# A minibinder against a Kribbella anticodon binding domain protein

The target was a cysteinyl-tRNA ligase anticodon binding domain-containing protein from Kribbella, or possibly one domain of it: MTVPRVKVAVAFLDGKEIVLQDATSRELARERHDQLKSEAKRIPAAFRAHGYPWSDSGDPHESEFRRWVEGDPDLSPAANALLRARSKAFDQGDKGKADLRELRTDLSNLGYSVKDKDKKQYWRATT

The starting design was a 64-residue minibinder: MSELMTLRYPYPDGEVLLILLGVPDPEDAPEEDAADRDLLLVGRVPASEVDRVIREFIEEVRRQ

A model of the two together, with the target as the first chain:
Amino acid sequence: MTVPRVKVAVAFLDGKEIVLQDATSRELARERHDQLKSEAKRIPAAFRAHGYPWSDSGDPHESEFRRWVEGDPDLSPAANALLRARSKAFDQGDKGKADLRELRTDLSNLGYSVKDKDKKQYWRATT
Amino acid sequence: MSELMTLRYPYPDGEVLLILLGVPDPEDAPEEDAADRDLLLVGRVPASEVDRVIREFIEEVRRQ
Repeated sequence: MTVPRVKVAVAFLDGKEIVLQDATSRELARERHDQLKSEAKRIPAAFRAHGYPWSDSGDPHESEFRRWVEGDPDLSPAANALLRARSKAFDQGDKGKADLRELRTDLSNLGYSVKDKDKKQYWRATT
Repeated sequence: MSELMTLRYPYPDGEVLLILLGVPDPEDAPEEDAADRDLLLVGRVPASEVDRVIREFIEEVRRQ
């Protein structure tokens, strides 16, 4: 994904993932790579040198994430259905990776950010 | 001339995570508008496409 700098409100590393957020806290990108954990100096320096706002303390919205439980009453029926579909896509391994990415985009369009950790899903409302 | 920074992280499956940061030529961009013209690419691409993706990114930066 290619974006103008003005659209990037913050960038950070979240474990082994690089994440970009816009001004409404929606994710512009989230990409996983095992080598990112060892890049804690190079990547922030590159972003700052090009004028991108970087968060050394990670996701500014980290405390807003809640673990998803099936049928969560705080989520709309559409959001619960999308998270349920993502759970099934996890069981498909490599075949489910495209679905996991597409369903993350669908959740973002409904106003939710989702992240995966240790085979669990976490969600938050975007602005 | 635009400055390009390239970071690459290969995956075992033959894809590469690319992070490309470019700025427009300072002579062509007023200070206030420079942020609108600076481009960032973050994405996975096949290793065979990396050179093409970098070339297209450079052309897009120069077009700004």

At the site, the binder's third strand and the loop before it paired with the target's N-terminal segment, Met1 to Val6. The binder's first two strands lay across target residues from Glu31 to Tyr52, including a helical face bearing Ile43, Ala46, Phe47 and His50. All structures and outcomes here were computed, and none was confirmed by experiment.

## The sheet across the target helix

The first mutant combined p.Met5Asn, p.Pro10Leu and p.Asp38Ser, and was predicted to be advantageous. On the binder's first strand, Asn5 kept methionine's contact with target His50 but no longer reached Ala46. Leu10 only grazed target Gln35, whereas proline's backbone had hydrogen-bonded to His33. In the loop, Ser38 gave up a salt bridge to target Arg5 while retaining the packing and backbone hydrogen bond. No swap could be credited alone, and all three were carried forward in the reference, the best design so far.

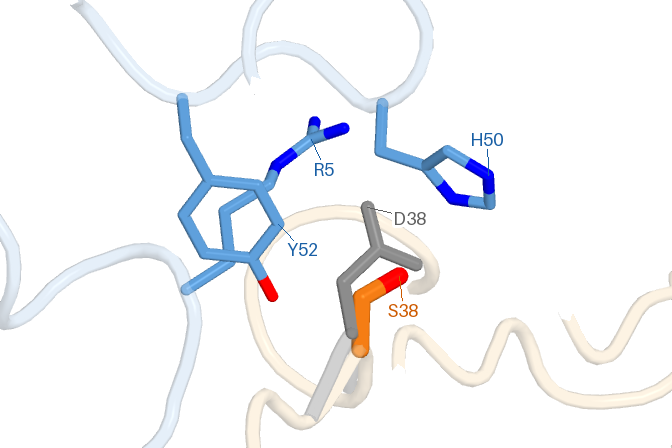
The p.Asp38Ser swap, with the old side chain gray, the new one orange, and target Arg5, His50 and Tyr52 blue. These views use one predicted model apiece and draw its polar contacts as dashes; the description keeps to bonds found in a majority of the models.

On the second strand, p.Ile19Met was predicted to be severely damaging. Ile19 had rested against target Ile43, and the mutant could not be placed reliably on the target. Both side chains are hydrophobic, so the stiffer, strand-favoring shape of isoleucine may have been what mattered.

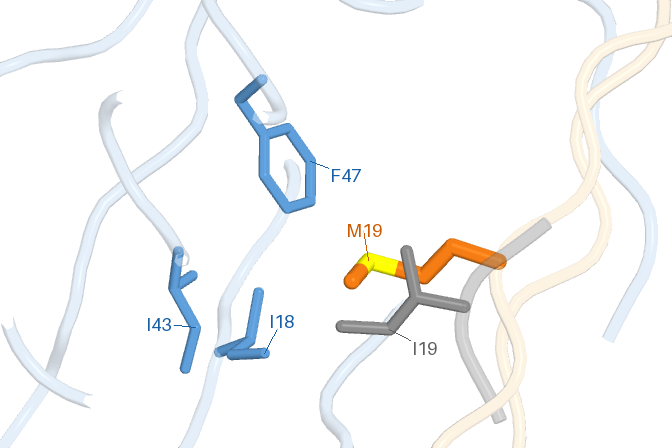
The p.Ile19Met swap beside target Ile18, Ile43 and Phe47.

Together, p.Glu3Asp, p.Tyr9Glu and p.Leu40Ile came out as highly damaging in the prediction. In the reference, binder Glu3 touched target His50, Tyr9 lay against target His33, Gln35, Glu39 and Ile43, and Leu40 sat among target Val3, Leu20, Phe47 and Tyr52. No dependable complex emerged. A carboxylate near target Glu39 or altered branching at binder position 40 could have been responsible, but the effects were inseparable.

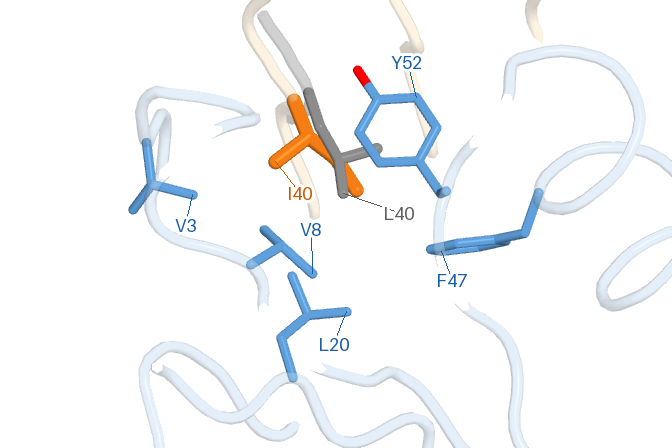
The p.Leu40Ile swap among target Val3, Val8, Leu20, Phe47 and Tyr52.

A mutant carrying p.Tyr9His, p.Tyr11Arg and p.Asp36Tyr was also predicted to be very damaging. Besides shrinking the ring at binder position 9, it removed Tyr11, which had hydrogen-bonded to target His33 and the Asp34 backbone, and Asp36, which had leaned on target Val6. Its placement was too uncertain to show which change mattered.

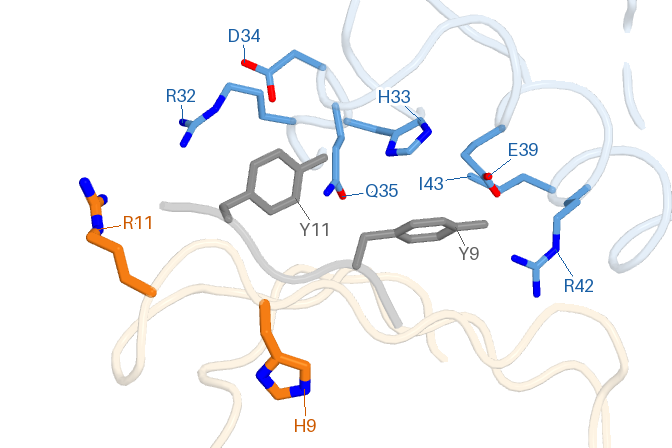
The p.Tyr9His and p.Tyr11Arg swaps, laid onto the reference pose, near target His33, Asp34, Gln35, Glu39 and Ile43.

The prediction for p.Leu21Gln, on the second strand, was strongly damaging. Leucine had covered target Ala46, His50 and Tyr52, and glutamine lost Ala46. Binder Leu39 also lost its backbone hydrogen bond to target Tyr52. A polar amide probably suited this largely nonpolar patch poorly, and gains elsewhere, including a hydrogen bond from binder Tyr9 to target Glu39, did not compensate.

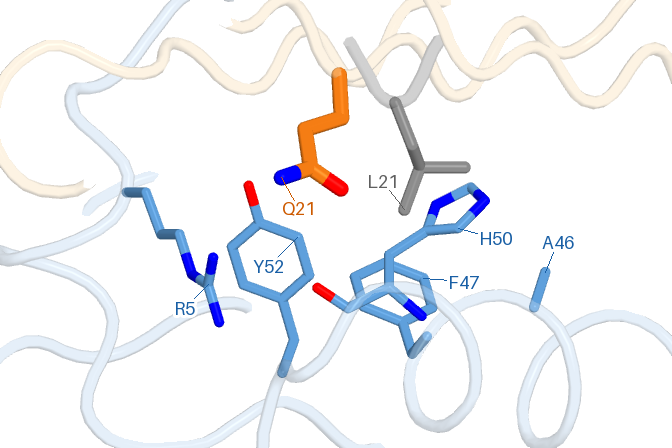
The p.Leu21Gln swap facing target Ala46, Phe47, His50 and Tyr52.

## The rim around target Arg5 and His50

In the binder loop, p.Ser38Tyr was predicted to be heavily damaging. Tyrosine made the same backbone hydrogen bond and packing contact with target Arg5 as serine, so the contacts left the result unexplained.

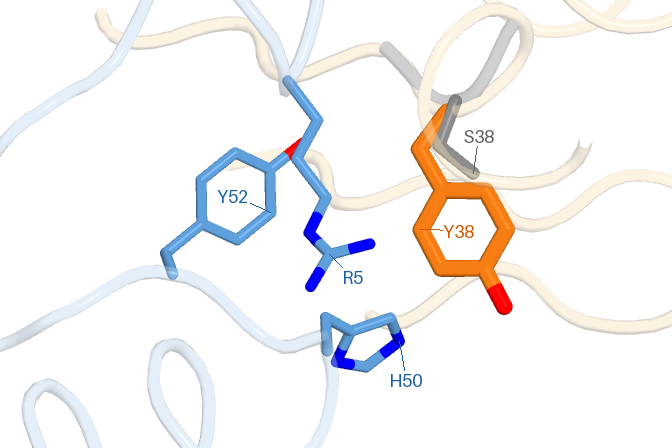
The p.Ser38Tyr swap near target Arg5, His50 and Tyr52.

Near the start of the first strand, p.Glu3Leu was computed to be sharply damaging. Glutamate had lain against target His50, while leucine found no consistent partner. Binder Tyr11 and Arg44 also lost hydrogen bonds to the target backbone, at Asp34 and Arg32 respectively. A long polar side chain may have been a better match for the histidine at this edge.

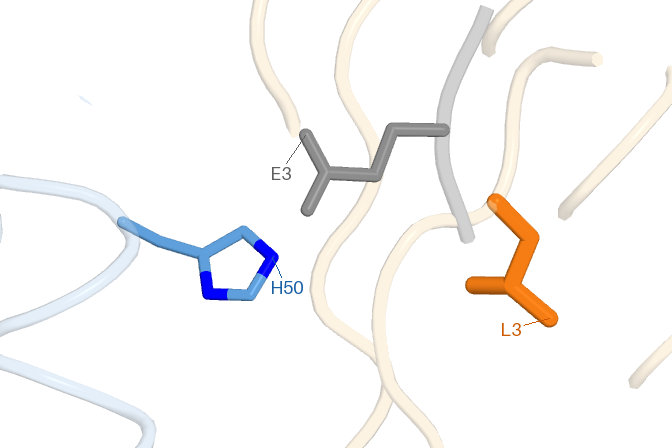
The p.Glu3Leu swap next to target His50.

## The pairing strand and its loop

The third-strand swap p.Leu39Phe was predicted to be severely damaging. Like leucine, phenylalanine touched target Thr2 and Pro4 and bonded through its backbone to Tyr52. Farther along, however, binder Val42 lost its backbone pairing with target Met1. The larger ring may have nudged the strands apart, despite new contacts between binder Glu60 and target Thr2.

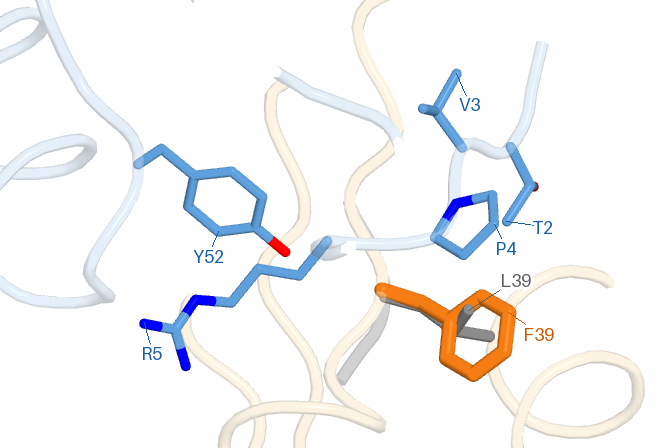
The p.Leu39Phe swap alongside target Thr2, Val3, Pro4, Arg5 and Tyr52.

With p.Ala35Ser, the predicted effect was again very damaging. The loop alanine had only brushed target Arg5 and Val6, and serine brushed just Arg5. Such faint contacts did not account for so large an effect.

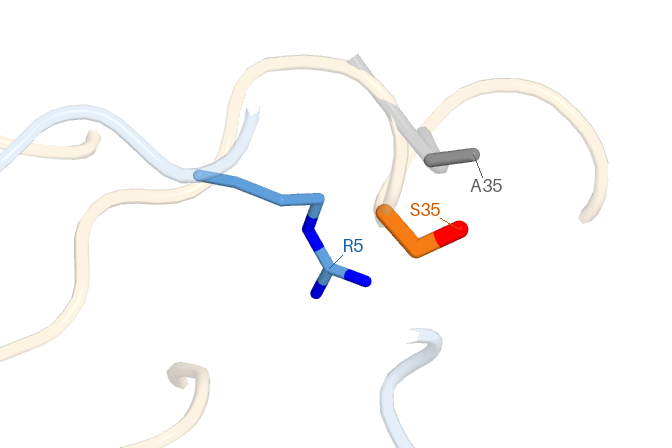
The p.Ala35Ser swap near target Arg5, with the old binder laid onto the new pose.

Back on the third strand, p.Leu41Val was predicted to be highly damaging. Leu41 had made only glancing contact with target Met1 and Thr2, yet the mutant had no trustworthy docking position. Leucine may have supported the binder's own fold, although the interface contacts could not show that.

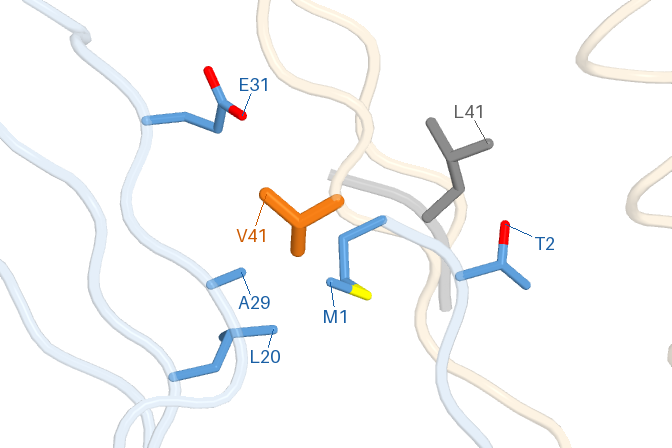
The p.Leu41Val swap, laid onto the reference pose, with target Met1, Thr2, Leu20, Ala29 and Glu31.

Next door, p.Leu40Tyr proved strongly damaging in the prediction. Leu40 had paired its backbone with target Val3 and tucked its side chain among Val3, Leu20, Phe47 and Tyr52. The mutant gave no convincing complex, plausibly because a bulky ring with a hydroxyl tip did not fit that hydrophobic pocket.

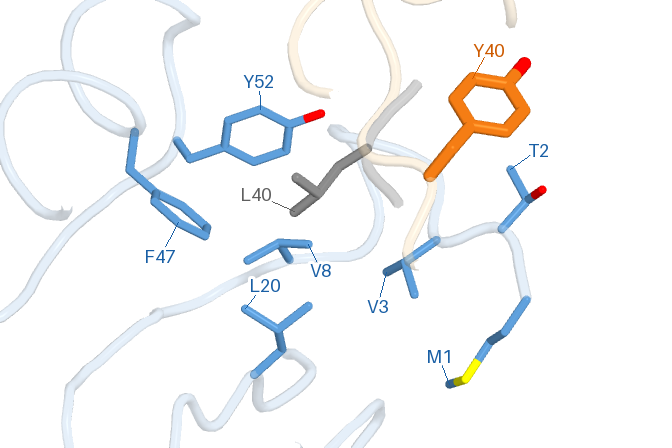
The p.Leu40Tyr swap among target Val3, Val8, Leu20, Phe47 and Tyr52.

Combining p.Glu3Asp, p.Leu7Ala and p.Leu40Arg was predicted to be severely damaging. The first two swaps shortened side chains that had reached the target helix, Glu3 at target His50 and Leu7 at target Arg42, Ile43 and Ala46. The third put a charge where leucine had filled the pocket. That charge was a natural suspect, but with simultaneous swaps and no reliable placement, the cause stayed open.

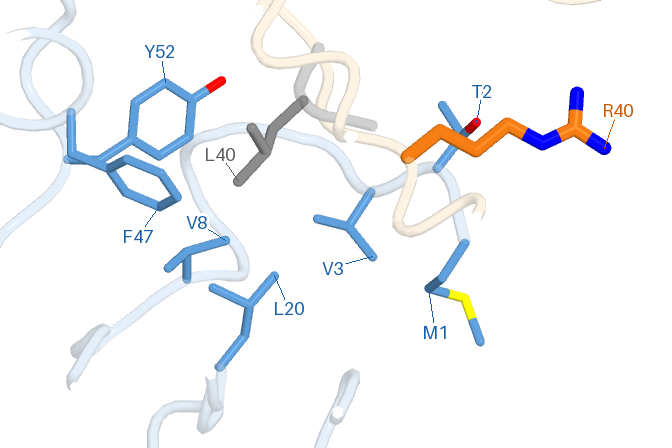
The p.Leu40Arg swap, laid onto the reference pose, among target Val3, Leu20, Phe47 and Tyr52.

On its own, the loop swap p.Asp36Val was computed to be heavily damaging. Aspartate had touched target Val6, and with valine the binder's position became uncertain. A greasier side chain might seem to suit that neighbor, but aspartate may have supported a loop shape that valine disfavored.

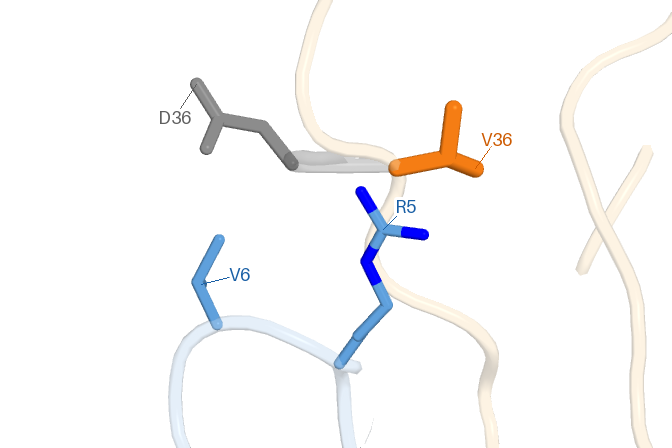
The p.Asp36Val swap, laid onto the reference pose, beside target Arg5 and Val6.

A strongly damaging effect was predicted for p.Gly43Asn on the third strand. Glycine had skimmed target Glu31, and asparagine skimmed Met1 as well. Binder Glu15 gained a salt bridge to target Arg32, while binder Leu21 lost target Ala46 and binder Tyr11 lost its bond to the target Asp34 backbone. Adding a side chain here may have shifted how the sheet sat.

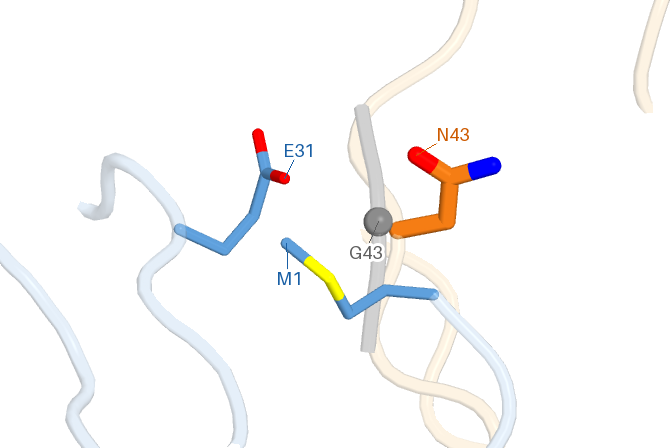
The p.Gly43Asn swap near target Met1 and Glu31.

## The first strand

The p.Tyr9Leu mutant was predicted to be very damaging. Leucine kept tyrosine's contacts with target His33 and Gln35 but fell short of Glu39 and Ile43, and binder Ile19 also parted from target Ile43. The aromatic side chain's reach seemed to matter more than hydrophobicity alone.

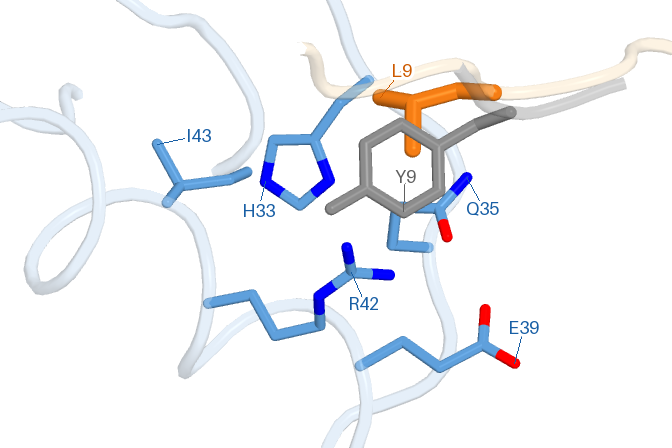
The p.Tyr9Leu swap with target His33, Gln35, Glu39, Arg42 and Ile43.

The p.Asn5Thr mutant was predicted to be advantageous and became the reference. Asparagine had simply rested on target His50, whereas threonine also hydrogen-bonded to it. Along the strand, binder Tyr9 regained target Leu36 and its hydrogen bond to Glu39, and the binder Leu10 backbone bonded to target His33. In exchange, binder Tyr11 lost its bonds to target His33 and Asp34, and binder Ile19 left target Ile43. Threonine's hydroxyl and its preference for strands may both have helped.

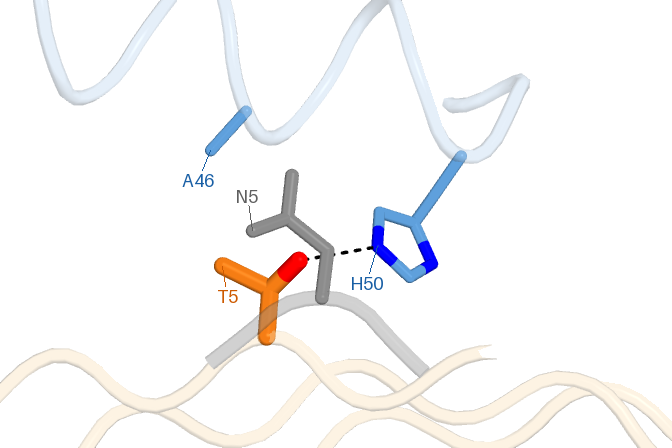
The p.Asn5Thr swap beside target Ala46 and His50.

## The whole interface

The best design carried p.Met5Thr, p.Pro10Leu and p.Asp38Ser, had a confidently modelled interface, and was predicted to be far better than the start: MSELTTLRYLYPDGEVLLILLGVPDPEDAPEEDAADRSLLLVGRVPASEVDRVIREFIEEVRRQ

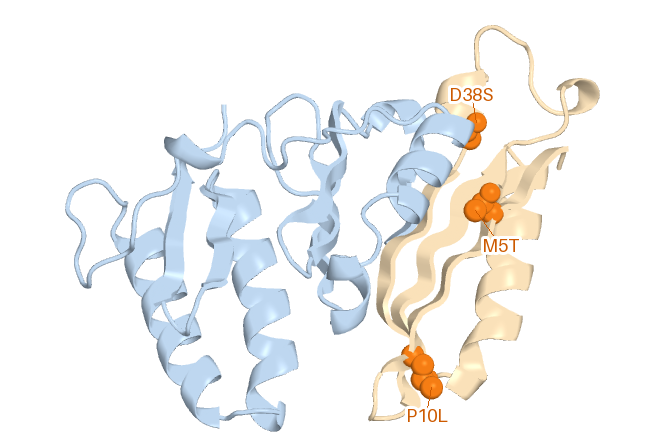
The final complex, with the target pale blue, the binder pale orange, and side chains that differ from the start as orange spheres.

The predictions favored a binder that paired with the target's N-terminal segment through the backbones of Ser38, Leu40 and Val42, with Leu40 filling the hydrophobic pocket. Against the target helix, they favored aliphatic Leu7, Ile19 and Leu21, the long aromatic Tyr9, and polar Glu3 and Thr5 beside target His50. Only threonine in place of asparagine at position 5 was isolated as a gain, and Leu7 was never varied alone.

The changes to avoid were aromatic bulk at binder positions 38 to 40, a polar amide at 21, methionine at 19, and leucine at 3 or 9. The predictions also favored keeping binder Ala35, Asp36, Leu41 and Gly43, since a swap at any of them was very damaging despite their modest contact with the target.